Substitutions in a nanobody against a Methanolobus DUF2283 protein

The surface this nanobody covers on the DUF2283 domain-containing protein from Methanolobus is made of strands and adjoining loops. Aromatic and aliphatic side chains lie among several acidic ones, with lysines in a neighbouring loop. Nothing here was made or tested; both the structures and the binding effects are computed.

The target sequence is: MSERRIKREAASDYDVQNDSFFAYSKDVKYKSSIDIDGIILDIGEDNSIMGIEILDASKKFGISKYDVQHYKKLNVQMDISPKVIDLKMTMRVGKRNAEVLREAAASALNIMNLPVGSDSLAVGM

The starting nanobody is: QVQLVESGGGLVQAGGSLRLSCAASGFTFSNYRMYWYRQAPGKEREWVAAIFPRLGITEYADSVKGRFTISRDNAKNTVYLQMNSLKPEDTAVYYCYVGGLGSYWGQGTQVTVSA

The predicted pose of the binder on its target:
């Protein structure tokens, strides 16, 4: 029986020079990746999200590279329907007097016929 | 202008070795994840190996784990596949693929392993 879960923090890395955010866990066996508009989701054999790579991360969230580098938390939600894979991400970042949430979303056709379902991944504090 | 060019394929006896290369141009190579896929006649293209741009991460299909090694040289914009202990089942056209840029594939290089 498969359950939706939020994974423990994986190794994460932000390449400031190239604006690429990365988080990955080897707790499950790698199966495949889904490439959605410069966001790559790594899927384990249990169909959970085991990793994510976000190219042009500061641009996708509409924040500075400094904010990405010092992020507080990233949440990733993936929803697979028969025709579409929907991705919603929220990044919590610190601003001078507060924390701010920024959202980014992407969708792709489910051309590989991945099974219908959903999963989420949380990274950071 | 993304371009991927595979080379190094050929005919080899079972138990032998080959080293494939994929020369990349038209993008900042070091930022991107690189993959090897292969396709045997009459079969679907299947994933073989991946090399990530950071943290030294590589992944392999079970059928090649322990026999094949993916590596990259960012100074030369090149990804490699060292194939050891080759089996007739490894006979296929091998393709290089870049993740995160859409569907860009190389032309492929033929590997044929004789019994």
């Amino acid at each position: 029986m498969s359950e939706r879960r939020i994974k423990r923090e994986a190794a994460s890395d932000y390449d400031v020079q190239n604006d690429s955010f990365f988080a990955y866990s080897k707790d499950v066996k790698y199966k495949s990746s889904i490439d959605i508009d410069g966001i790559i989701l790594d899927i384990g054999e249990d169909n959970s999200i085991m990793g994510i790579e976000i190219l042009d991360a500061s641009k996708k969230f509409g924040i500075s590279k400094y904010d990405v580098q010092h992020y507080k938390k990233l949440n990733v939600q993936m929803d697979i329907s028969p025709k579409v894979i929907d991705l919603k991400m929220t990044m919590r970042v610190g601003k001078r007097n507060a924390e701010v949430l920024r959202e980014a979303a992407a969708s792709a056709l489910n051309i590989m016929n991945l099974p219908v379902g959903s999963d989420s991944l949380a990274v950071g504090m | 202008q993304v371009q991927l060019v595979e080379s190094g394929g050929g005919l080899v006896q079972a138990g032998g070795s080959l080293r494939l290369s994929c020369a990349a141009s038209g993008f900042t190579f070091s930022n991107y994840r690189m993959y090897w896929y292969r396709q045997a006649p009459g079969k679907e293209r299947e994933w073989v190996a991946a090399i990530f741009p950071r943290l030294g991460i590589t992944e392999y299909a079970d059928s090649v784990k322990g026999r094949f090694t993916i590596s990259r040289d960012n100074a030369k914009n090149t990804v490699y596949l060292q194939m050891n202990s080759l089996k007739p089942e490894d006979t296929a056209v091998y393709y290089c693929y870049v993740g995160g840029l859409g569907s860009y594939w190389g032309q492929g290089t033929q590997v044929t392993v004789s019994a």

Numbering runs sequentially along each chain, not by an antibody scheme. Each design makes one substitution in the nanobody and is compared with the parent sequence, the best one so far.

The first design changes proline 53 to tryptophan in CDR2, where the proline rests against the target's Glu53. The prediction flags a large loss of affinity. The indole reaches target Asp15 and Ser20 and hydrogen-bonds to Glu53, while the binder's Arg54 gains contacts with Ser20 and Phe22. These additions do not explain the loss, though a bulky ring may be costly to bury among polar groups.

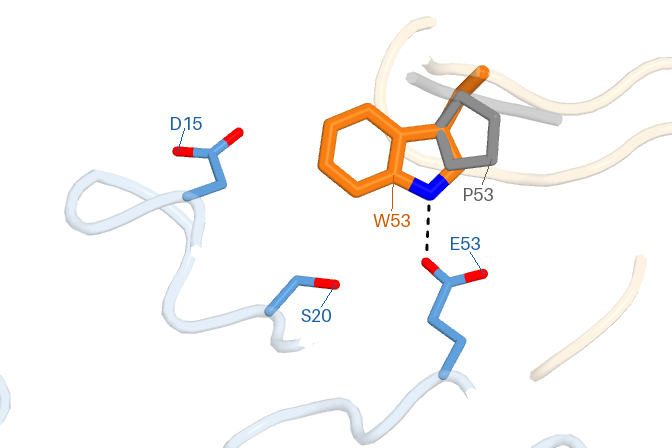
Proline 53 to tryptophan near target Asp15, Ser20 and Glu53, with the old side chain gray, the new one orange and the target blue. Only one of the repeated predictions is pictured each time, with dashes for its possible hydrogen bonds; the description keeps to bonds found in a majority of the models.

Next comes tyrosine 35 to asparagine in CDR1. The tyrosine only grazes the target's Tyr30, Ser33 and Ile40. The variant's predicted affinity comes out far behind the parent's, and it cannot be placed reliably on the target. The ring may fill space or support its neighbours in a way its light contacts understate.

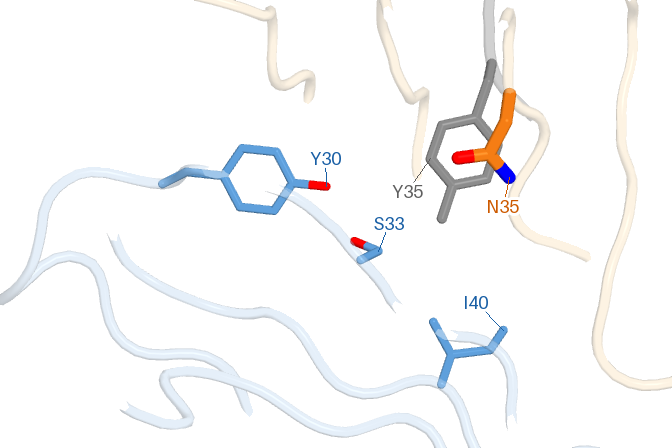
Tyrosine 35 to asparagine, with target Tyr30, Ser33 and Ile40.

In CDR3, glycine 100 to proline replaces a residue whose backbone hydrogen-bonds to target Asp35. The modelled complex appears less stable than the parent's. Proline, which has no amide hydrogen to donate, loses the bond and just brushes Asp35. Other contacts shift too, including loss of the salt bridge from binder Glu59 to target Lys26, so the disturbance probably spreads beyond the loop.

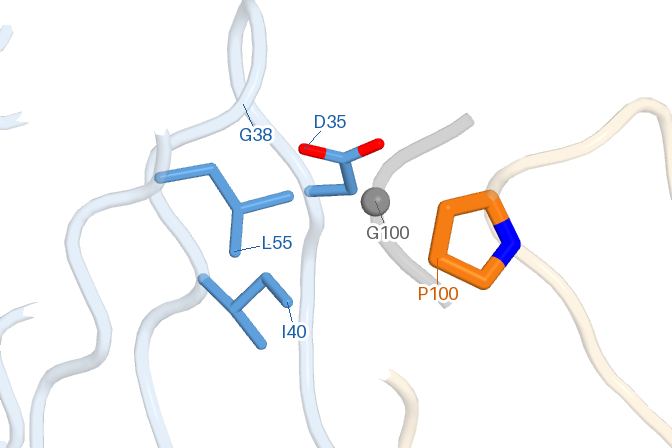
Glycine 100 to proline, with target Asp35, Gly38, Ile40 and Leu55.

Proline 53 to phenylalanine again alters the residue lying against target Glu53. A large drop in affinity is predicted, and no dependable binding arrangement emerges. Taken with tryptophan, this suggests that big aromatic rings suit this acidic corner poorly.

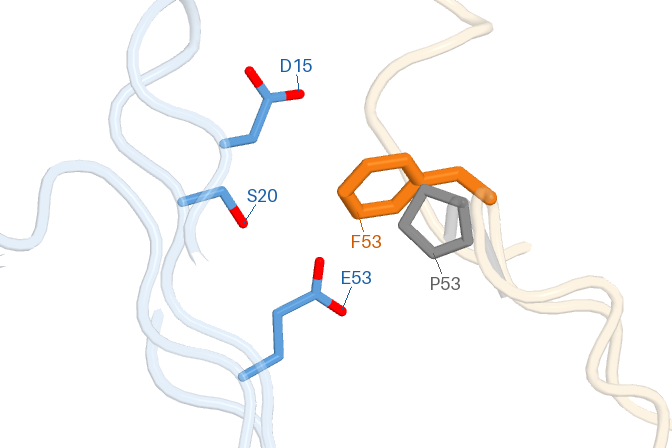
Proline 53 to phenylalanine, with target Asp15, Ser20 and Glu53.

Phenylalanine 52 to methionine changes a CDR2 ring that sits against the target's Phe22, Tyr24 and Asp42. Computed affinity falls behind the parent's. Methionine keeps both aromatic partners but loses Asp42, and the binder's Tyr32 and Pro53 lose their contacts. A flexible chain probably fills this site less well than a flat ring.

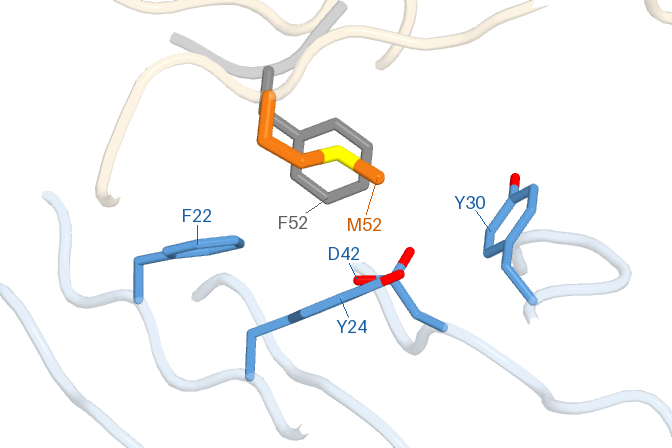
Phenylalanine 52 to methionine, with target Phe22, Tyr24, Tyr30 and Asp42.

Phenylalanine 52 to threonine takes the same ring away from target Phe22, Tyr24 and Asp42. The predicted complex appears far less stable, with no trustworthy placement. Threonine is presumably too short and polar to cover the aromatic patch.

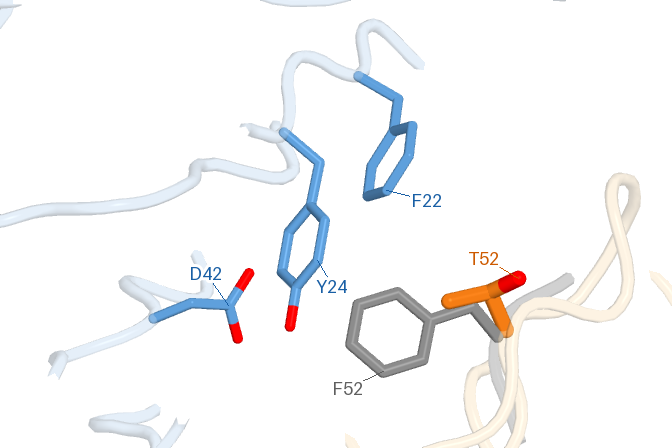
Phenylalanine 52 to threonine, laid onto the parent's pose, with target Phe22, Tyr24 and Asp42.

Phenylalanine 52 to leucine puts a branched hydrocarbon at that site. This is flagged as a large predicted loss of affinity, and the binding geometry is uncertain. With methionine also falling short, hydrophobicity alone seems insufficient; the ring's size and shape probably matter.

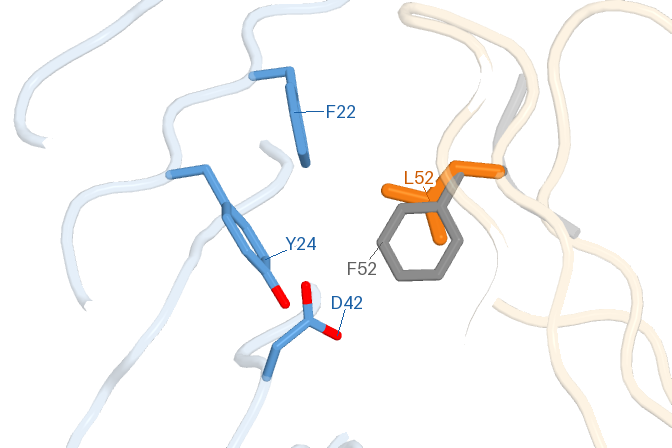
Phenylalanine 52 to leucine, with target Phe22, Tyr24 and Asp42.

Asparagine 31 to isoleucine alters a CDR1 residue that touches target Asn18. Predicted affinity comes out about even, and the parent is kept. Isoleucine makes the same contact, which suggests the amide contributes nothing specific.

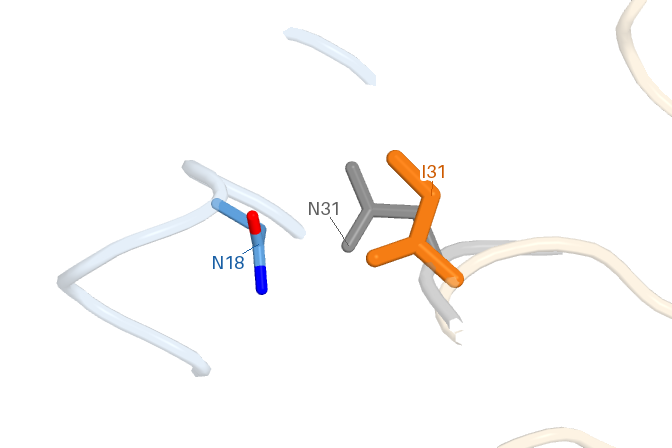
Asparagine 31 to isoleucine, with target Asn18.

Tyrosine 35 to threonine returns to the ring that skims target Tyr30, Ser33 and Ile40. The computed complex appears much less stable, and its arrangement is unreliable. Both small polar replacements fare badly, consistent with a structural role for the tyrosine, though the contacts do not establish one.

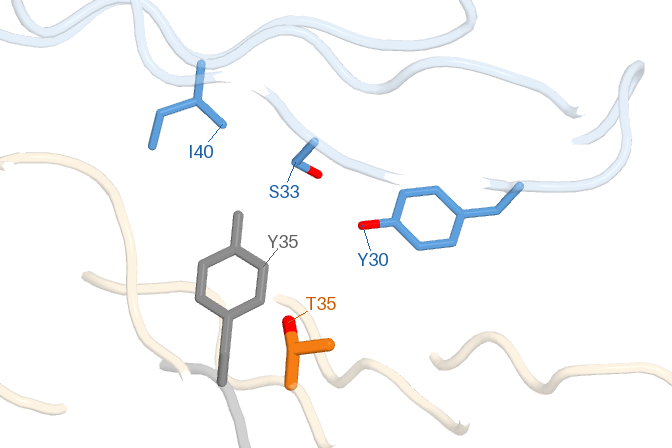
Tyrosine 35 to threonine, with target Tyr30, Ser33 and Ile40.

Proline 53 to lysine is another change at the residue resting on target Glu53. The prediction flags a gain in affinity, and this design becomes the parent sequence. The lysine lies along target Asp15, forms a salt bridge with it and hydrogen-bonds to Ser20. A slender, positively charged chain plausibly complements this acidic corner as the aromatic rings could not.

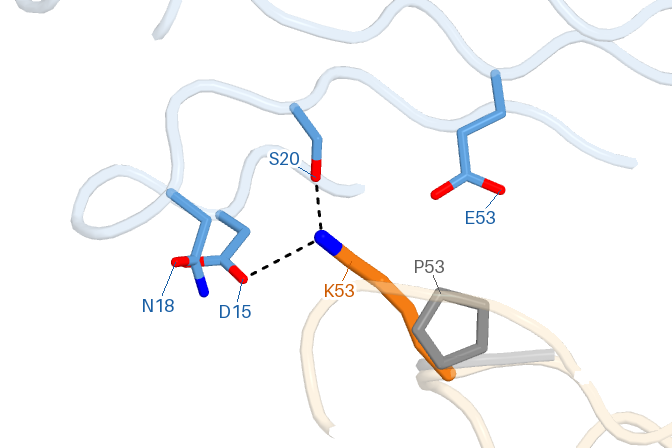
Proline 53 to lysine, with target Asp15, Asn18, Ser20 and Glu53.

With Lys53 in place, glycine 100 to asparagine adds a side chain where the backbone bonds to target Asp35. Predicted affinity comes out far behind the new parent's. Asparagine hydrogen-bonds to the backbone of target Gly38 and touches Ile40 and Leu55, but the Asp35 bond is gone. As with proline, the loop probably cannot sit as it does with glycine.

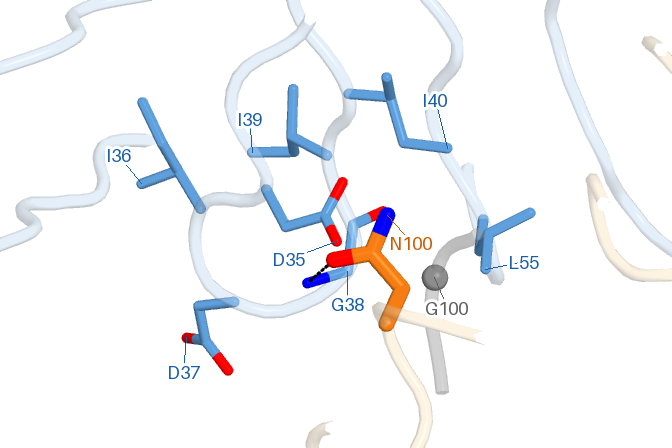
Glycine 100 to asparagine, with target Asp35, Gly38, Ile40 and Leu55.

Arginine 54 to lysine changes a CDR2 residue that forms salt bridges with target Asp13 and Asp15. The modelled complex appears about as stable as the parent's, and the substitution is not kept. Lysine retains the Asp13 bridge and merely touches Asp15. That second bridge seems dispensable, perhaps because the binder's Lys53 already pairs with Asp15.

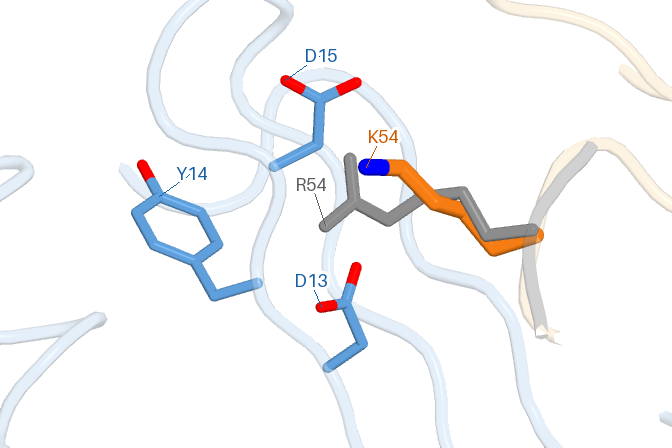
Arginine 54 to lysine, with target Asp13, Tyr14 and Asp15.

Arginine 33 to methionine alters a CDR1 residue that lies against target Ile40 and forms salt bridges with Asp42 and Glu53. A large affinity loss is predicted, with no credible binding mode. Methionine offers a long chain but no charge, so it would likely leave those carboxylates covered and unpaired.

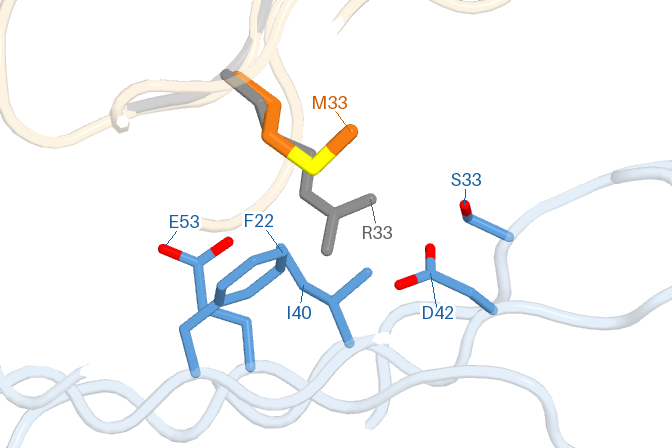
Arginine 33 to methionine, laid onto the parent's pose, with target Ser33, Ile40, Asp42 and Glu53.

Isoleucine 57 to threonine changes a CDR2 side chain that contacts target Phe22 and Tyr24. Its computed affinity trails the parent's. Threonine reaches only Tyr24, and a new hydrogen bond from binder Asn31 to target Ser20 does not make up the difference. The aromatic patch seems to prefer fuller nonpolar cover.

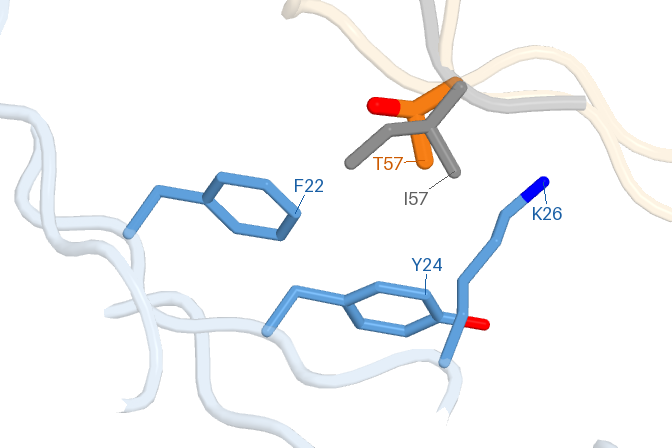
Isoleucine 57 to threonine, with target Phe22, Tyr24 and Lys26.

Glycine 100 to isoleucine revisits the backbone contact with target Asp35. The predicted complex appears far less stable, and the nanobody finds no well-defined position. Every replacement here has cost something, suggesting a need for glycine's small size or backbone freedom.

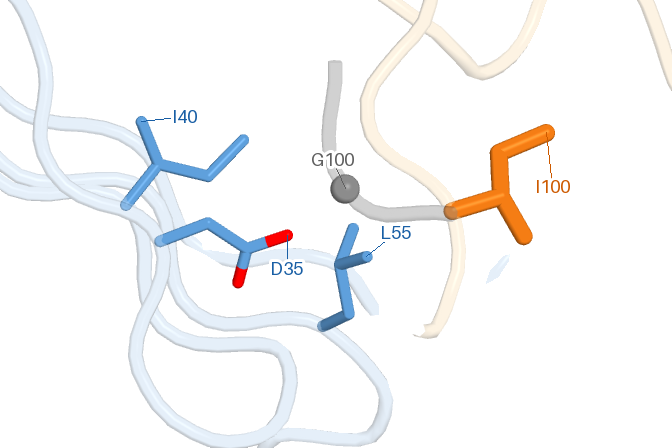
Glycine 100 to isoleucine, laid onto the parent's pose, with target Asp35, Ile40 and Leu55.

Arginine 54 to histidine replaces the side chain that bridges to target Asp13 and Asp15. This is flagged as a predicted affinity gain, and the design, still carrying Lys53, becomes the parent sequence. Histidine gives up the salt bridges but hydrogen-bonds to target Asp13 and Ser20 and nestles against Phe22 and Glu53, while binder Lys53 loses its own bond to Ser20. Since lysine at 54 changed little, the compact polar ring's fit probably counts for more than charge.

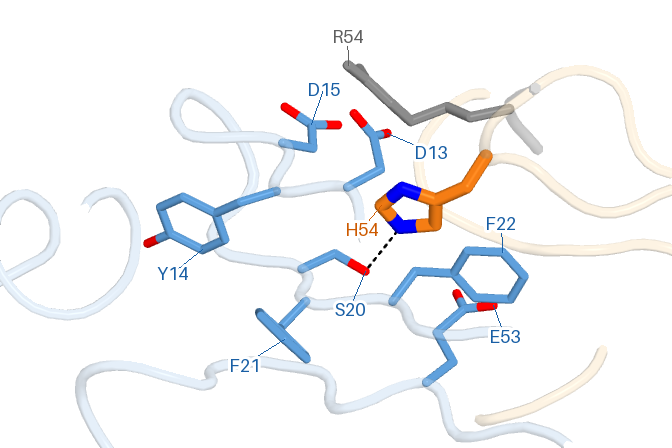
Arginine 54 to histidine, with target Asp13, Asp15, Ser20, Phe22 and Glu53.

Leucine 55 to histidine alters the neighbouring CDR2 residue, which touches target Asp13 and Phe22. Predicted affinity comes out level, so the parent stays. Histidine keeps both contacts, although binder His54 sits less closely against target Ser20. Bordering both an acid and a ring, this position apparently accepts either character.

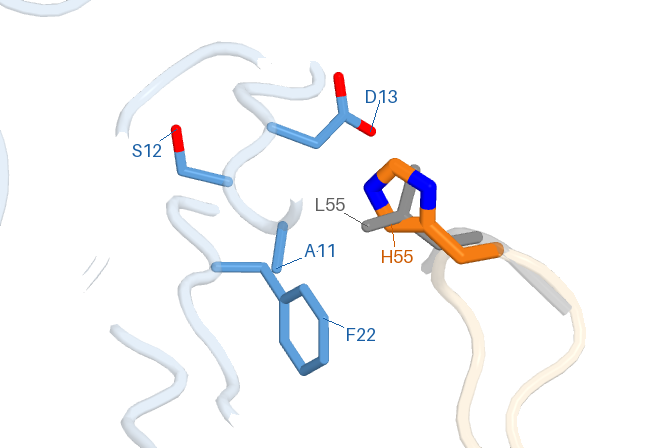
Leucine 55 to histidine, with target Ala11, Asp13 and Phe22.

The best design overall carries proline 53 to lysine and arginine 54 to histidine. It is predicted to bind far better than the starting nanobody, and its interface is modelled with confidence.

Its sequence is: QVQLVESGGGLVQAGGSLRLSCAASGFTFSNYRMYWYRQAPGKEREWVAAIFKHLGITEYADSVKGRFTISRDNAKNTVYLQMNSLKPEDTAVYYCYVGGLGSYWGQGTQVTVSA

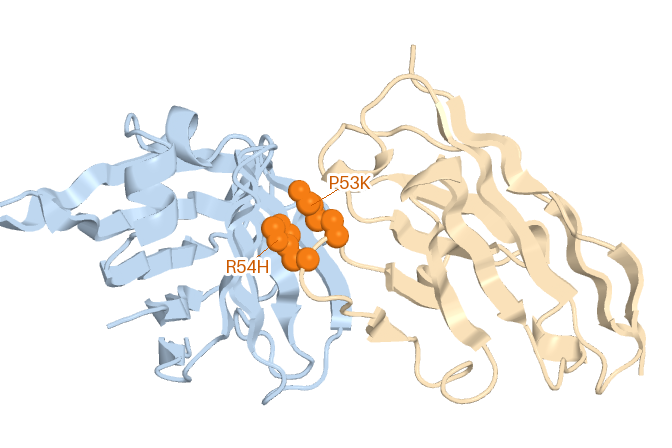
The final complex, with the target pale blue, the nanobody pale orange and the side chains that differ from the start as orange spheres.

For this target, the predictions favor a binder that covers the Phe22 and Tyr24 patch with an aromatic ring at position 52 and a substantial nonpolar side chain at 57. They favor Arg33 facing target Asp42 and Glu53, a lysine at 53 to pair with target Asp15, and a histidine at 54 to hydrogen-bond with target Asp13 and Ser20. The binder's Tyr35 is best kept despite its light contact, as is Gly100 with its backbone bond to target Asp35. Binder positions 31 and 55 tolerate the one substitution tried at each. The changes to avoid are large aromatics at 53, a side chain at 100, loss of the charge at 33, and smaller residues at 35, 52 or 57.